Biochemist: A phenylalanine sits among glutamates on one helix of our target, an Fe-S oxidoreductase from an unclassified Sulfuricurvum. How does a nanobody meet that surface? Numbering runs sequentially along each chain, with no antibody scheme.

Target: MQTVIPATATTPKITIDKSRNFFSFEGESFPEDVKAFFDPIMSPIESHLRSLNDSQVTFEFFLTYFNSASTKVFFNLFTLLEDVSEFNLINVDWKFHAEDDTAEEFGREFQEDLSNVNFNFVAI

Starting nanobody: EVKLVESGGGLVQPGGSLRLSCAASGSTFNAIFMGWYRQTPGKQRDLVADILRSGYAYYGDSVKGRFTISRDNTKNTVYLQMNSLKPEDTAVYYCYGLGRGGKDYWGQGTQVTVSS

This is the structural model for those sequences.
């Protein structure tokens, strides 16, 4: 079953497909209350991922802007992905507009501490 | 070792202005974001404004149009110009840096009090 949280002016579109182990984040992220927005989303994702073994998981990101509070949420998510990559095959597709040097730089920053996650850069 | 040092806080009347500054120690510090959070007693720190290396800035809804953030990457310094101050802006303001690997850097905080 797929859950889709629609985008708003300040929050990304989020797709959660636990049956296919597919998760995506698209748009902009600068919610006024980062914890109130992200905690209900990230907790179930974490519980699901930590229940997996010998599974393949795909995260897709196409983020055009996000503030420092949201950036910290994504660093914590990538830490979780590195943790679970010990027992699972974790793929991340980091998508960005070809002219968006800032978005590409963020992807490089997120990738830097990941050793066991397959991190792919996709210029569009 | 990176240290963030705030200055410019104080007491001001409603409608007044203050300019906060925050300098980072260490010439090699190059934060992804620099910015300001604020905290009132009993509440979590709220993001006031932050600014990317590129100069792209974000403002919380309650300060948009009244506050201006800027940074000088060569001095590792961030500034917050606060205009049209209101009593609800009263808080401790913390300088913030988000560094390499997602590491948080916090200043000690500077009190801003807006009172008639």
């Amino acid at each position: 079953m797929q859950t889709v949280i629609p985008a708003t002016a300040t929050t990304p579109k989020i797709t959660i497909d636990k049956s296919r182990n597919f998760f995506s984040f698209e748009g902009e992220s600068f919610p006024e209350d980062v914890k109130a927005f992200f905690d209900p989303i990230m907790s179930p994702i974490e519980s699901h991922l930590r229940s997996l073994n010998d599974s393949q998981v795909t995260f897709e990101f196409f983020l055009t802007y996000f503030n420092s509070a949201s950036t910290k949420v994504f660093f914590n998510l990538f830490t979780l992905l590195e943790d679970v990559s010990e027992f699972n095959l974790i793929n991340v597709d980091w998508k960005f507009h070809a002219e968006d040097d800032t978005a590409e730089e963020f992807g490089r920053e997120f990738q830097e501490d990941l050793s066991n996650v397959n991190f792919n850069f996709v210029a569009i | 070792e990176v240290k963030l040092v705030e200055s410019g806080g104080g007491l001001v009347q409603p409608g007044g202005s203050l300019r906060l500054s925050c300098a980072a120690s260490g010439s090699t510090f190059n934060a992804i974001f620099m910015g300001w959070y604020r905290q009132t007693p009993g509440k979590q720190r709220d993001l006031v404004a932050d600014i990317l290396r590129s100069g792209y800035a974000y403002y919380g809804d309650s300060v948009k149009g009244r506050f201006t953030i800027s940074r000088d990457n060569t001095k590792n310094t961030v500034y917050l110009q606060m205009n049209s101050l209101k009593p609800e802006d009263t808080a401790v303001y913390y300088c913030y840096g988000l560094g390499r690997g997602g590491k948080d850097y916090w200043g000690q905080g500077t009190q801003v009090t807006v009172s008639s």

Structural biologist: All structures and binding effects here are computed, not measured. That phenylalanine, target Phe106, meets binder Ile32 and Phe33 from CDR1 and Leu52 from CDR2. Nearby, the binder covers target residues Tyr65 through Ser68, while CDR3 reaches target Lys72 and Glu112. Each design is compared with the incumbent, the best binder so far.

Biochemist: With Asp50Thr and Gly102Glu, does the binder become less sticky toward the target?

Structural biologist: Yes, it is predicted to be far less sticky. Binder Asp50 in CDR2 normally hydrogen-bonds to target Ser68, including its backbone, and the backbone of Gly102 in CDR3 bonds to target Lys72. The variant cannot be placed reliably, and either edit could be responsible.

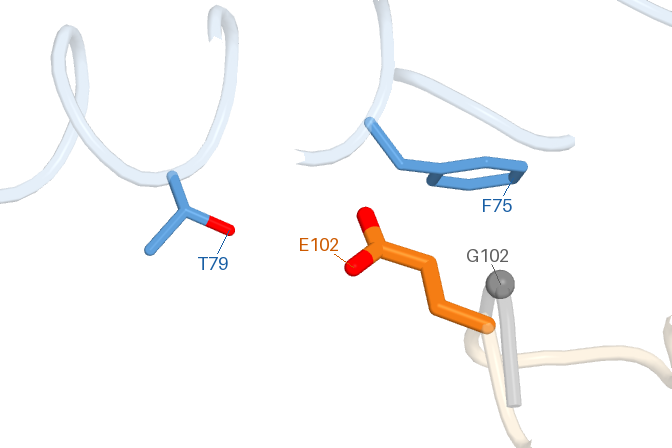
Gly102Glu is overlaid on the incumbent's pose, with the old residue gray, the new orange, and target Phe75 and Thr79 blue. Each close-up shows one of several predicted models, with close polar atoms joined by dashes; the discussion ignores those that don't recur across predictions.

Biochemist: Would Asp50Gln with Arg53Lys hurt the binder's grip?

Structural biologist: Yes, predicted binding weakens sharply, leaving no dependable arrangement. Glutamine removes the charge and lengthens the side chain facing target Ser68. Lysine stays positive but may not reproduce the salt bridge from Arg53 in CDR2 to target Glu105.

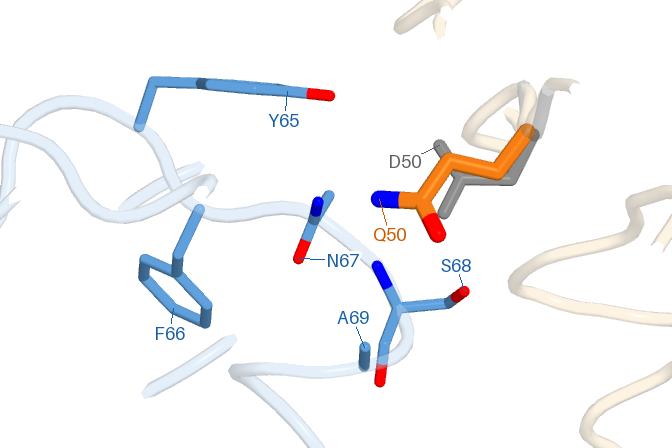
Asp50Gln is overlaid on the incumbent's pose beside target Tyr65 through Ala69.

Biochemist: Is binding gained or reduced with Tyr56Leu and Asp104Tyr?

Structural biologist: Greatly reduced, the prediction says. The edits remove a CDR2 ring resting against target Tyr65 and a CDR3 charge paired with target Lys72. Where the replacements would sit is uncertain.

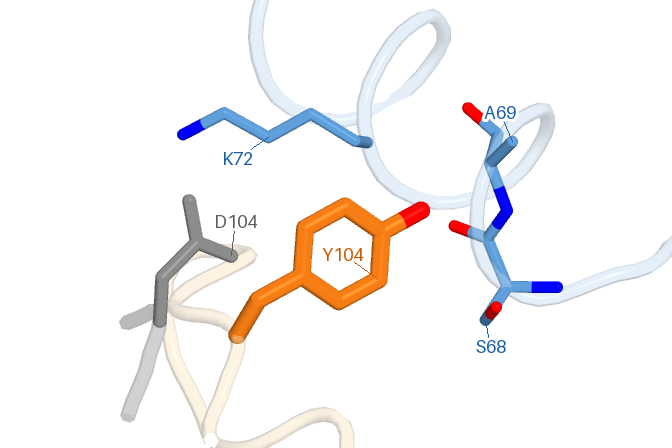
Asp104Tyr appears with target Ser68, Ala69 and Lys72.

Biochemist: Do Phe33Thr and Ala57Tyr make the association less stable?

Structural biologist: Yes, the modelled association is much less stable, with no trustworthy geometry. Binder Phe33 lies against target Asn67, Ser68, Thr71 and Phe106, a space threonine probably cannot fill. Ala57 in CDR2 only grazes target Tyr65, though added bulk there could also interfere.

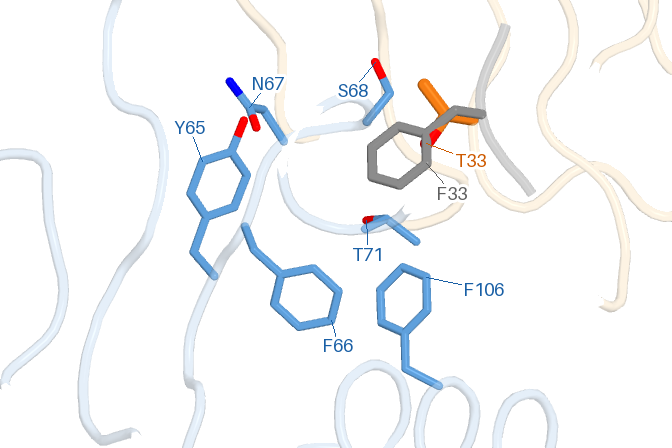
Phe33Thr is shown among target Asn67, Ser68, Thr71 and Phe106.

Biochemist: After Asp50Leu and Arg100His, does the nanobody bind more or less avidly?

Structural biologist: Far less avidly, by prediction, and no convincing complex emerges. Leucine's side chain cannot hydrogen-bond to target Ser68. Histidine, shorter and mostly neutral, probably substitutes poorly for binder Arg100 in its salt bridge to target Glu112.

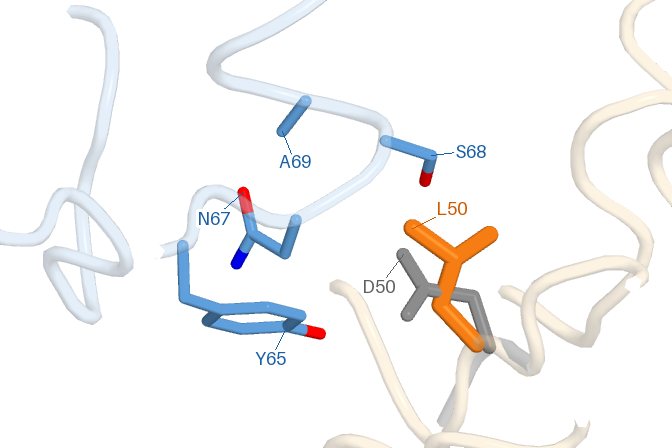
Asp50Leu is laid onto the incumbent's pose near target Asn67, Ser68 and Ala69.

Biochemist: Is the binder less sticky with Arg53Ser and Gly101Asn?

Structural biologist: Yes, much less sticky in the prediction, with its position unresolved. Serine gives up the charge facing target Glu105. Gly101 in CDR3 only brushes target Phe75, Glu109 and Asp113, so its contacts offer little explanation.

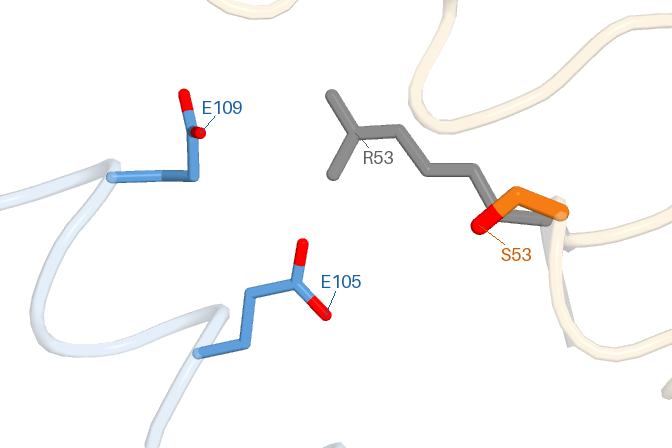
Arg53Ser is laid onto the incumbent's pose beside target Glu105 and Glu109.

Biochemist: Would pairing Arg53Ser with Tyr58Phe hurt the grip?

Structural biologist: Yes, computed binding weakens greatly, again without a reliable placement. Phenylalanine drops the hydroxyl but keeps the ring that binder Tyr58 sets against target Phe30 and Asn67. Sharing Arg53Ser with the previous design casts suspicion on that edit, although neither design isolates it.

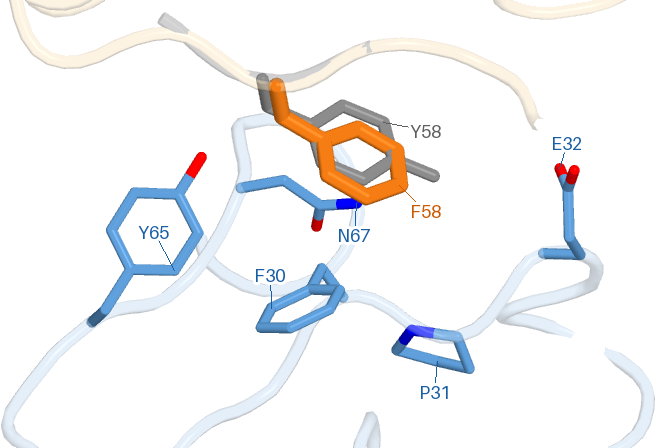
Tyr58Phe appears with target Phe30, Glu32 and Asn67.

Biochemist: Is binding gained or reduced with Tyr96Arg and Gly101Glu?

Structural biologist: Predicted binding is heavily reduced. Binder Tyr96 barely reaches target Ser68, and binder Gly101 is similarly peripheral. The new glutamate might be repelled by target Glu109 and Asp113, but without a credible complex that is conjecture.

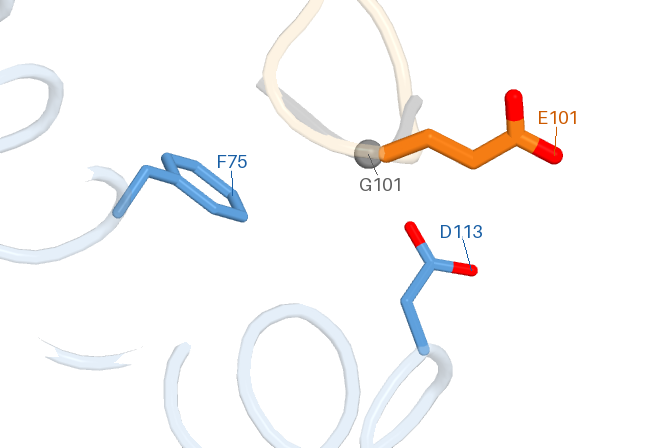
Gly101Glu is overlaid on the incumbent's pose near target Phe75 and Asp113.

Biochemist: Do Ala31Ser and Leu52Gln make the association less stable?

Structural biologist: No, it is predicted to become more stable, and this design becomes the incumbent. Binder Gln52 keeps leucine's contact with target Phe106, adds packing against target Tyr65, and hydrogen-bonds to the backbone of target Phe66. An amide seems suited to backbone exposed beside aromatic rings. Binder position 31 has no consistent contact either way, though its contribution cannot be separated.

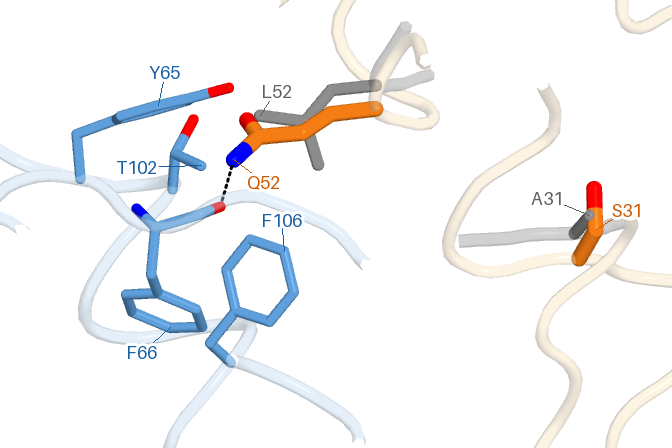
Leu52Gln and Ala31Ser appear with target Tyr65, Phe66, Thr102 and Phe106.

Biochemist: After Phe33His and Gln52Phe, is binding more or less avid?

Structural biologist: Less avid, the prediction suggests. Binder His33 keeps the old ring's neighbours and adds a hydrogen bond to target Thr71. Binder Phe52 rests against target Thr102 and Phe106 but gives up the target's Tyr65 and Phe66 backbone. Binder Tyr58 also loses a hydrogen bond to target Glu32. Those losses may outweigh the gains.

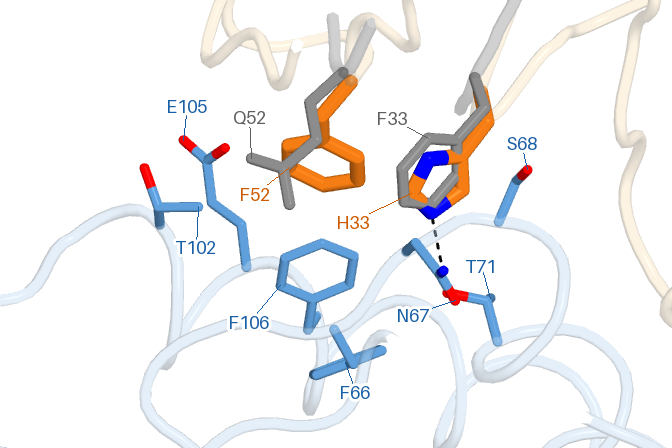
Phe33His and Gln52Phe appear with target Phe66, Thr71, Thr102 and Phe106.

Biochemist: With Ala57Thr and Asp104Glu, does the binder become less sticky?

Structural biologist: No, it is computed to be stickier, and both edits carry forward. Binder Thr57 makes a backbone hydrogen bond to target Tyr65, which alanine only skims. Binder Glu104 still lies against target Lys72 but loses the salt bridge, so that bridge appears dispensable. Better seating of CDR2 might explain the gain.

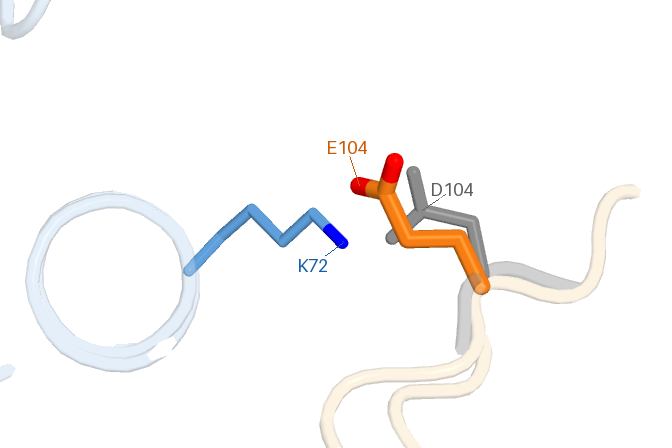
Asp104Glu is shown beside target Lys72.

Biochemist: Would Ile32Phe with Gly101Asn hurt the grip?

Structural biologist: Yes, it is expected to weaken binding. Binder Phe32 meets target Phe75, Phe106 and Glu109 just as isoleucine does, and binder Asn101 settles against target Asp113. Binder Arg53 regains a bridge to target Glu105 that the incumbent lacks, while binder Ser54 reaches target Thr102. These contacts do not explain the decline.

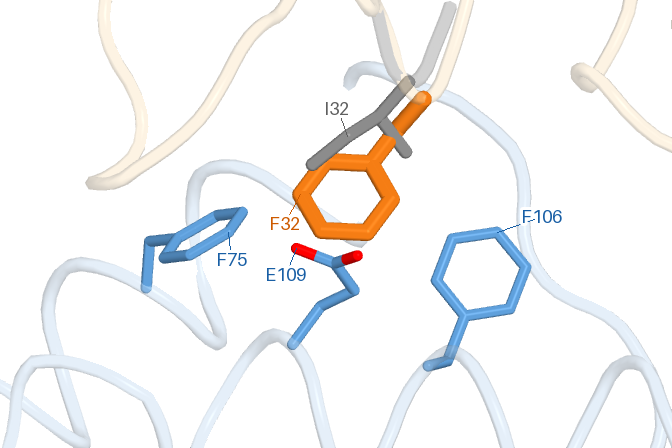
Ile32Phe is shown among target Phe75, Phe106 and Glu109.

Biochemist: Is binding gained or reduced with Ile32Phe and Gln52Asn?

Structural biologist: Neither; predicted binding is about unchanged, so the incumbent stays. Binder Phe32 loses target Phe75, the shorter binder Asn52 misses the target's Phe66 backbone, and framework Leu47 leaves target Asn67. Possibly in compensation, binder Arg53, Ser54 and Asp61 gain contacts with target Glu105, Thr102 and Glu32, respectively.

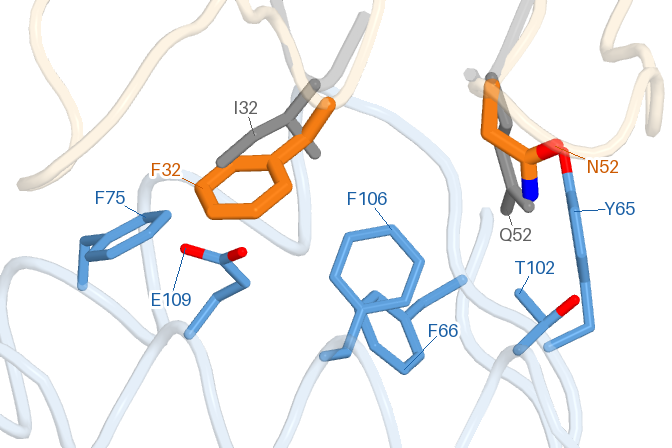
Ile32Phe and Gln52Asn appear with target Phe66, Phe75, Phe106 and Glu109.

Biochemist: Do Ile32Leu and Tyr56Arg make the association less stable?

Structural biologist: No, modelled stability improves, giving a new incumbent. Binder Leu32 keeps isoleucine's partners. Where the outgoing tyrosine only brushes target Tyr65 and Thr102, binder Arg56 lies along Tyr65 and forms a salt bridge with target Glu28, plausibly a good use of a long, positive side chain. Elsewhere, binder Gln52, Arg53 and Asp61 pick up target Tyr65, Glu105 and Glu32, respectively, while binder Leu47 loses its packing and Thr57 its backbone bond. Neither edit earns sole credit.

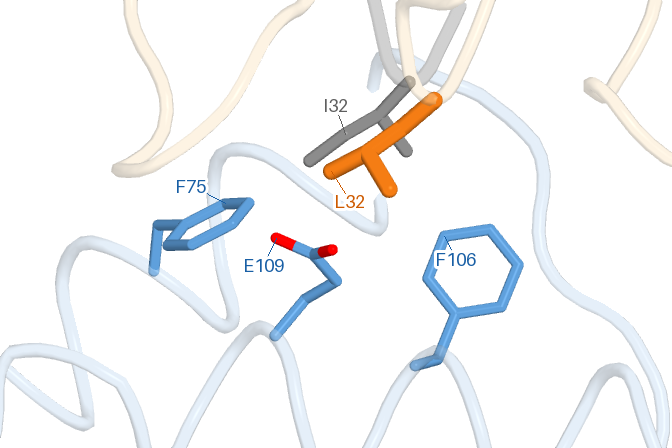
Ile32Leu is shown among target Phe75, Phe106 and Glu109.

Biochemist: After Leu32Phe and Ser54His, does it bind more or less avidly?

Structural biologist: Less avidly, according to the prediction. Binder Phe32 retains leucine's partners, and binder His54 stays against target Thr102 while adding a hydrogen bond to target Glu105. Extra bulk might fit less comfortably, but the contacts show no clear cause.

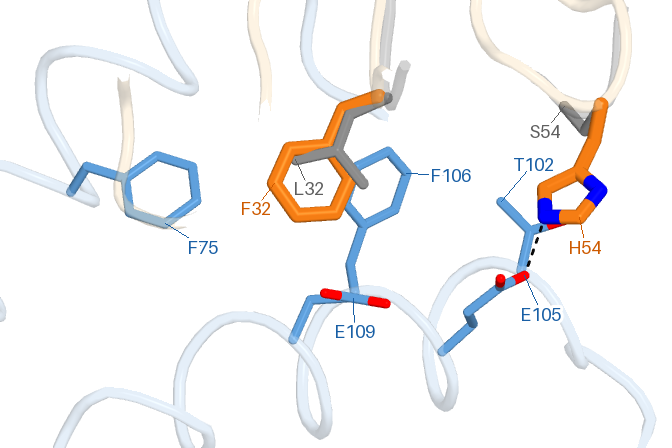
Leu32Phe and Ser54His appear with target Phe75, Thr102, Glu105 and Phe106.

Biochemist: Is the binder less sticky with Phe33Leu and Arg56Tyr?

Structural biologist: Yes, far less sticky, as modelled. Binder Leu33 keeps target Ser68 and Phe106 but loses Phe66, Asn67 and Thr71. Binder Tyr56 keeps target Tyr65 but forfeits the bridge to Glu28. Other contacts shift: binder Leu32 trades target Phe75 for Glu105, and framework Tyr37 bonds to target Ser68. Since earlier incumbents tolerate Tyr56, I suspect the missing ring at binder position 33 matters considerably.

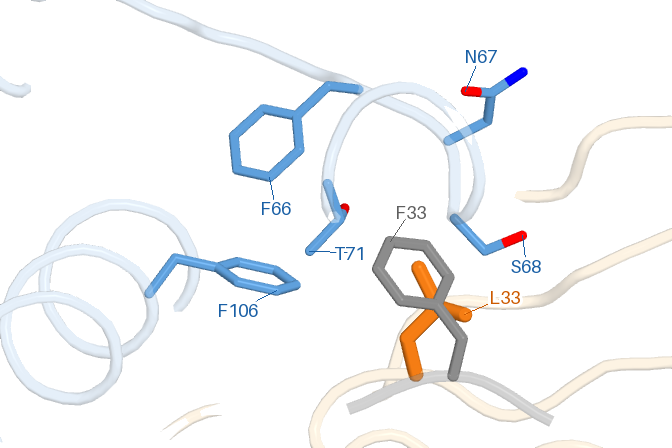
Phe33Leu is shown among target Phe66, Asn67, Ser68, Thr71 and Phe106.

Biochemist: Would Ser54Asp with Gly101Ser hurt the grip?

Structural biologist: No, binding is expected to hold roughly steady, and the incumbent remains. Binder Asp54 adds a hydrogen bond to target Thr102, and binder Ser101 bonds to target Asp113. Binder Arg56, however, loses its bridge to target Glu28, perhaps cancelling the gains.

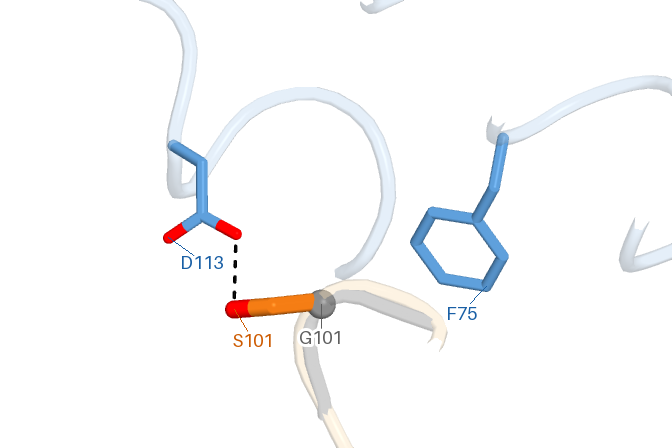
Gly101Ser appears beside target Phe75 and Asp113.

Biochemist: Is binding gained or reduced with Asp50Tyr and Gln52Phe?

Structural biologist: Greatly reduced in the prediction, with no dependable binding position. Bulky rings replace the polar groups bonded to target Ser68 and the backbone of target Phe66, probably crowding the site as well as breaking those bonds.

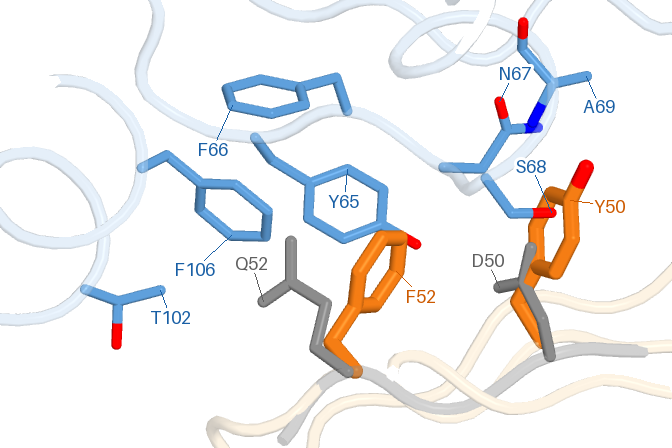
Asp50Tyr and Gln52Phe are overlaid on the incumbent's pose near target Tyr65, Phe66, Ser68 and Phe106.

Biochemist: Which design is best overall?

Structural biologist: The one carrying Ala31Ser, Ile32Leu, Leu52Gln, Tyr56Arg, Ala57Thr and Asp104Glu. It is predicted to bind far better than the starting nanobody, with a confidently modelled interface.

Its sequence: EVKLVESGGGLVQPGGSLRLSCAASGSTFNSLFMGWYRQTPGKQRDLVADIQRSGRTYYGDSVKGRFTISRDNTKNTVYLQMNSLKPEDTAVYYCYGLGRGGKEYWGQGTQVTVSS

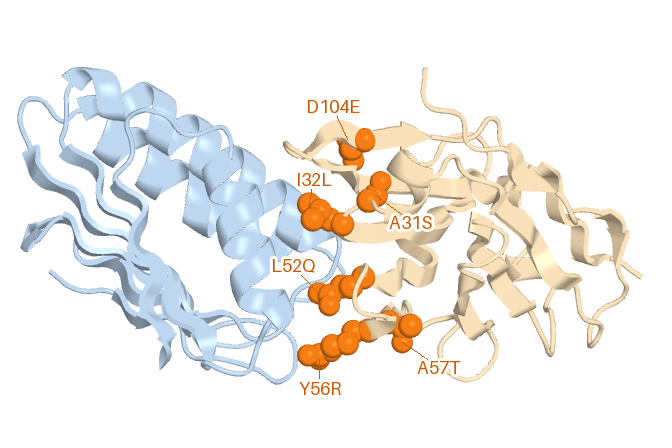
The whole complex shows the target in pale blue and the binder in pale orange, with changed side chains as orange spheres.

Biochemist: So what does this target want from a binder?

Structural biologist: The predictions favor an aromatic ring at binder position 33, between target Phe106 and the stretch around Ser68, and a short hydrogen-bond acceptor, aspartate, at binder position 50. Around these they favor aliphatic Leu32 against the target's phenylalanines, Gln52 reaching the target's Phe66 backbone, and Tyr58 against target Phe30 and Asn67. Binder Arg53, Arg56 and Arg100 complement the target's glutamates, while CDR3 also holds target Lys72.

They argue against replacing binder Asp50, removing the ring at 33 or the charge at 53, and putting phenylalanine at 52; phenylalanine at 32 brings no evident benefit either. Because edits come in pairs, these preferences are inferences. An extra hydrogen bond at the edge does not guarantee better predicted binding, and every improved design keeps binder Phe33 and Asp50.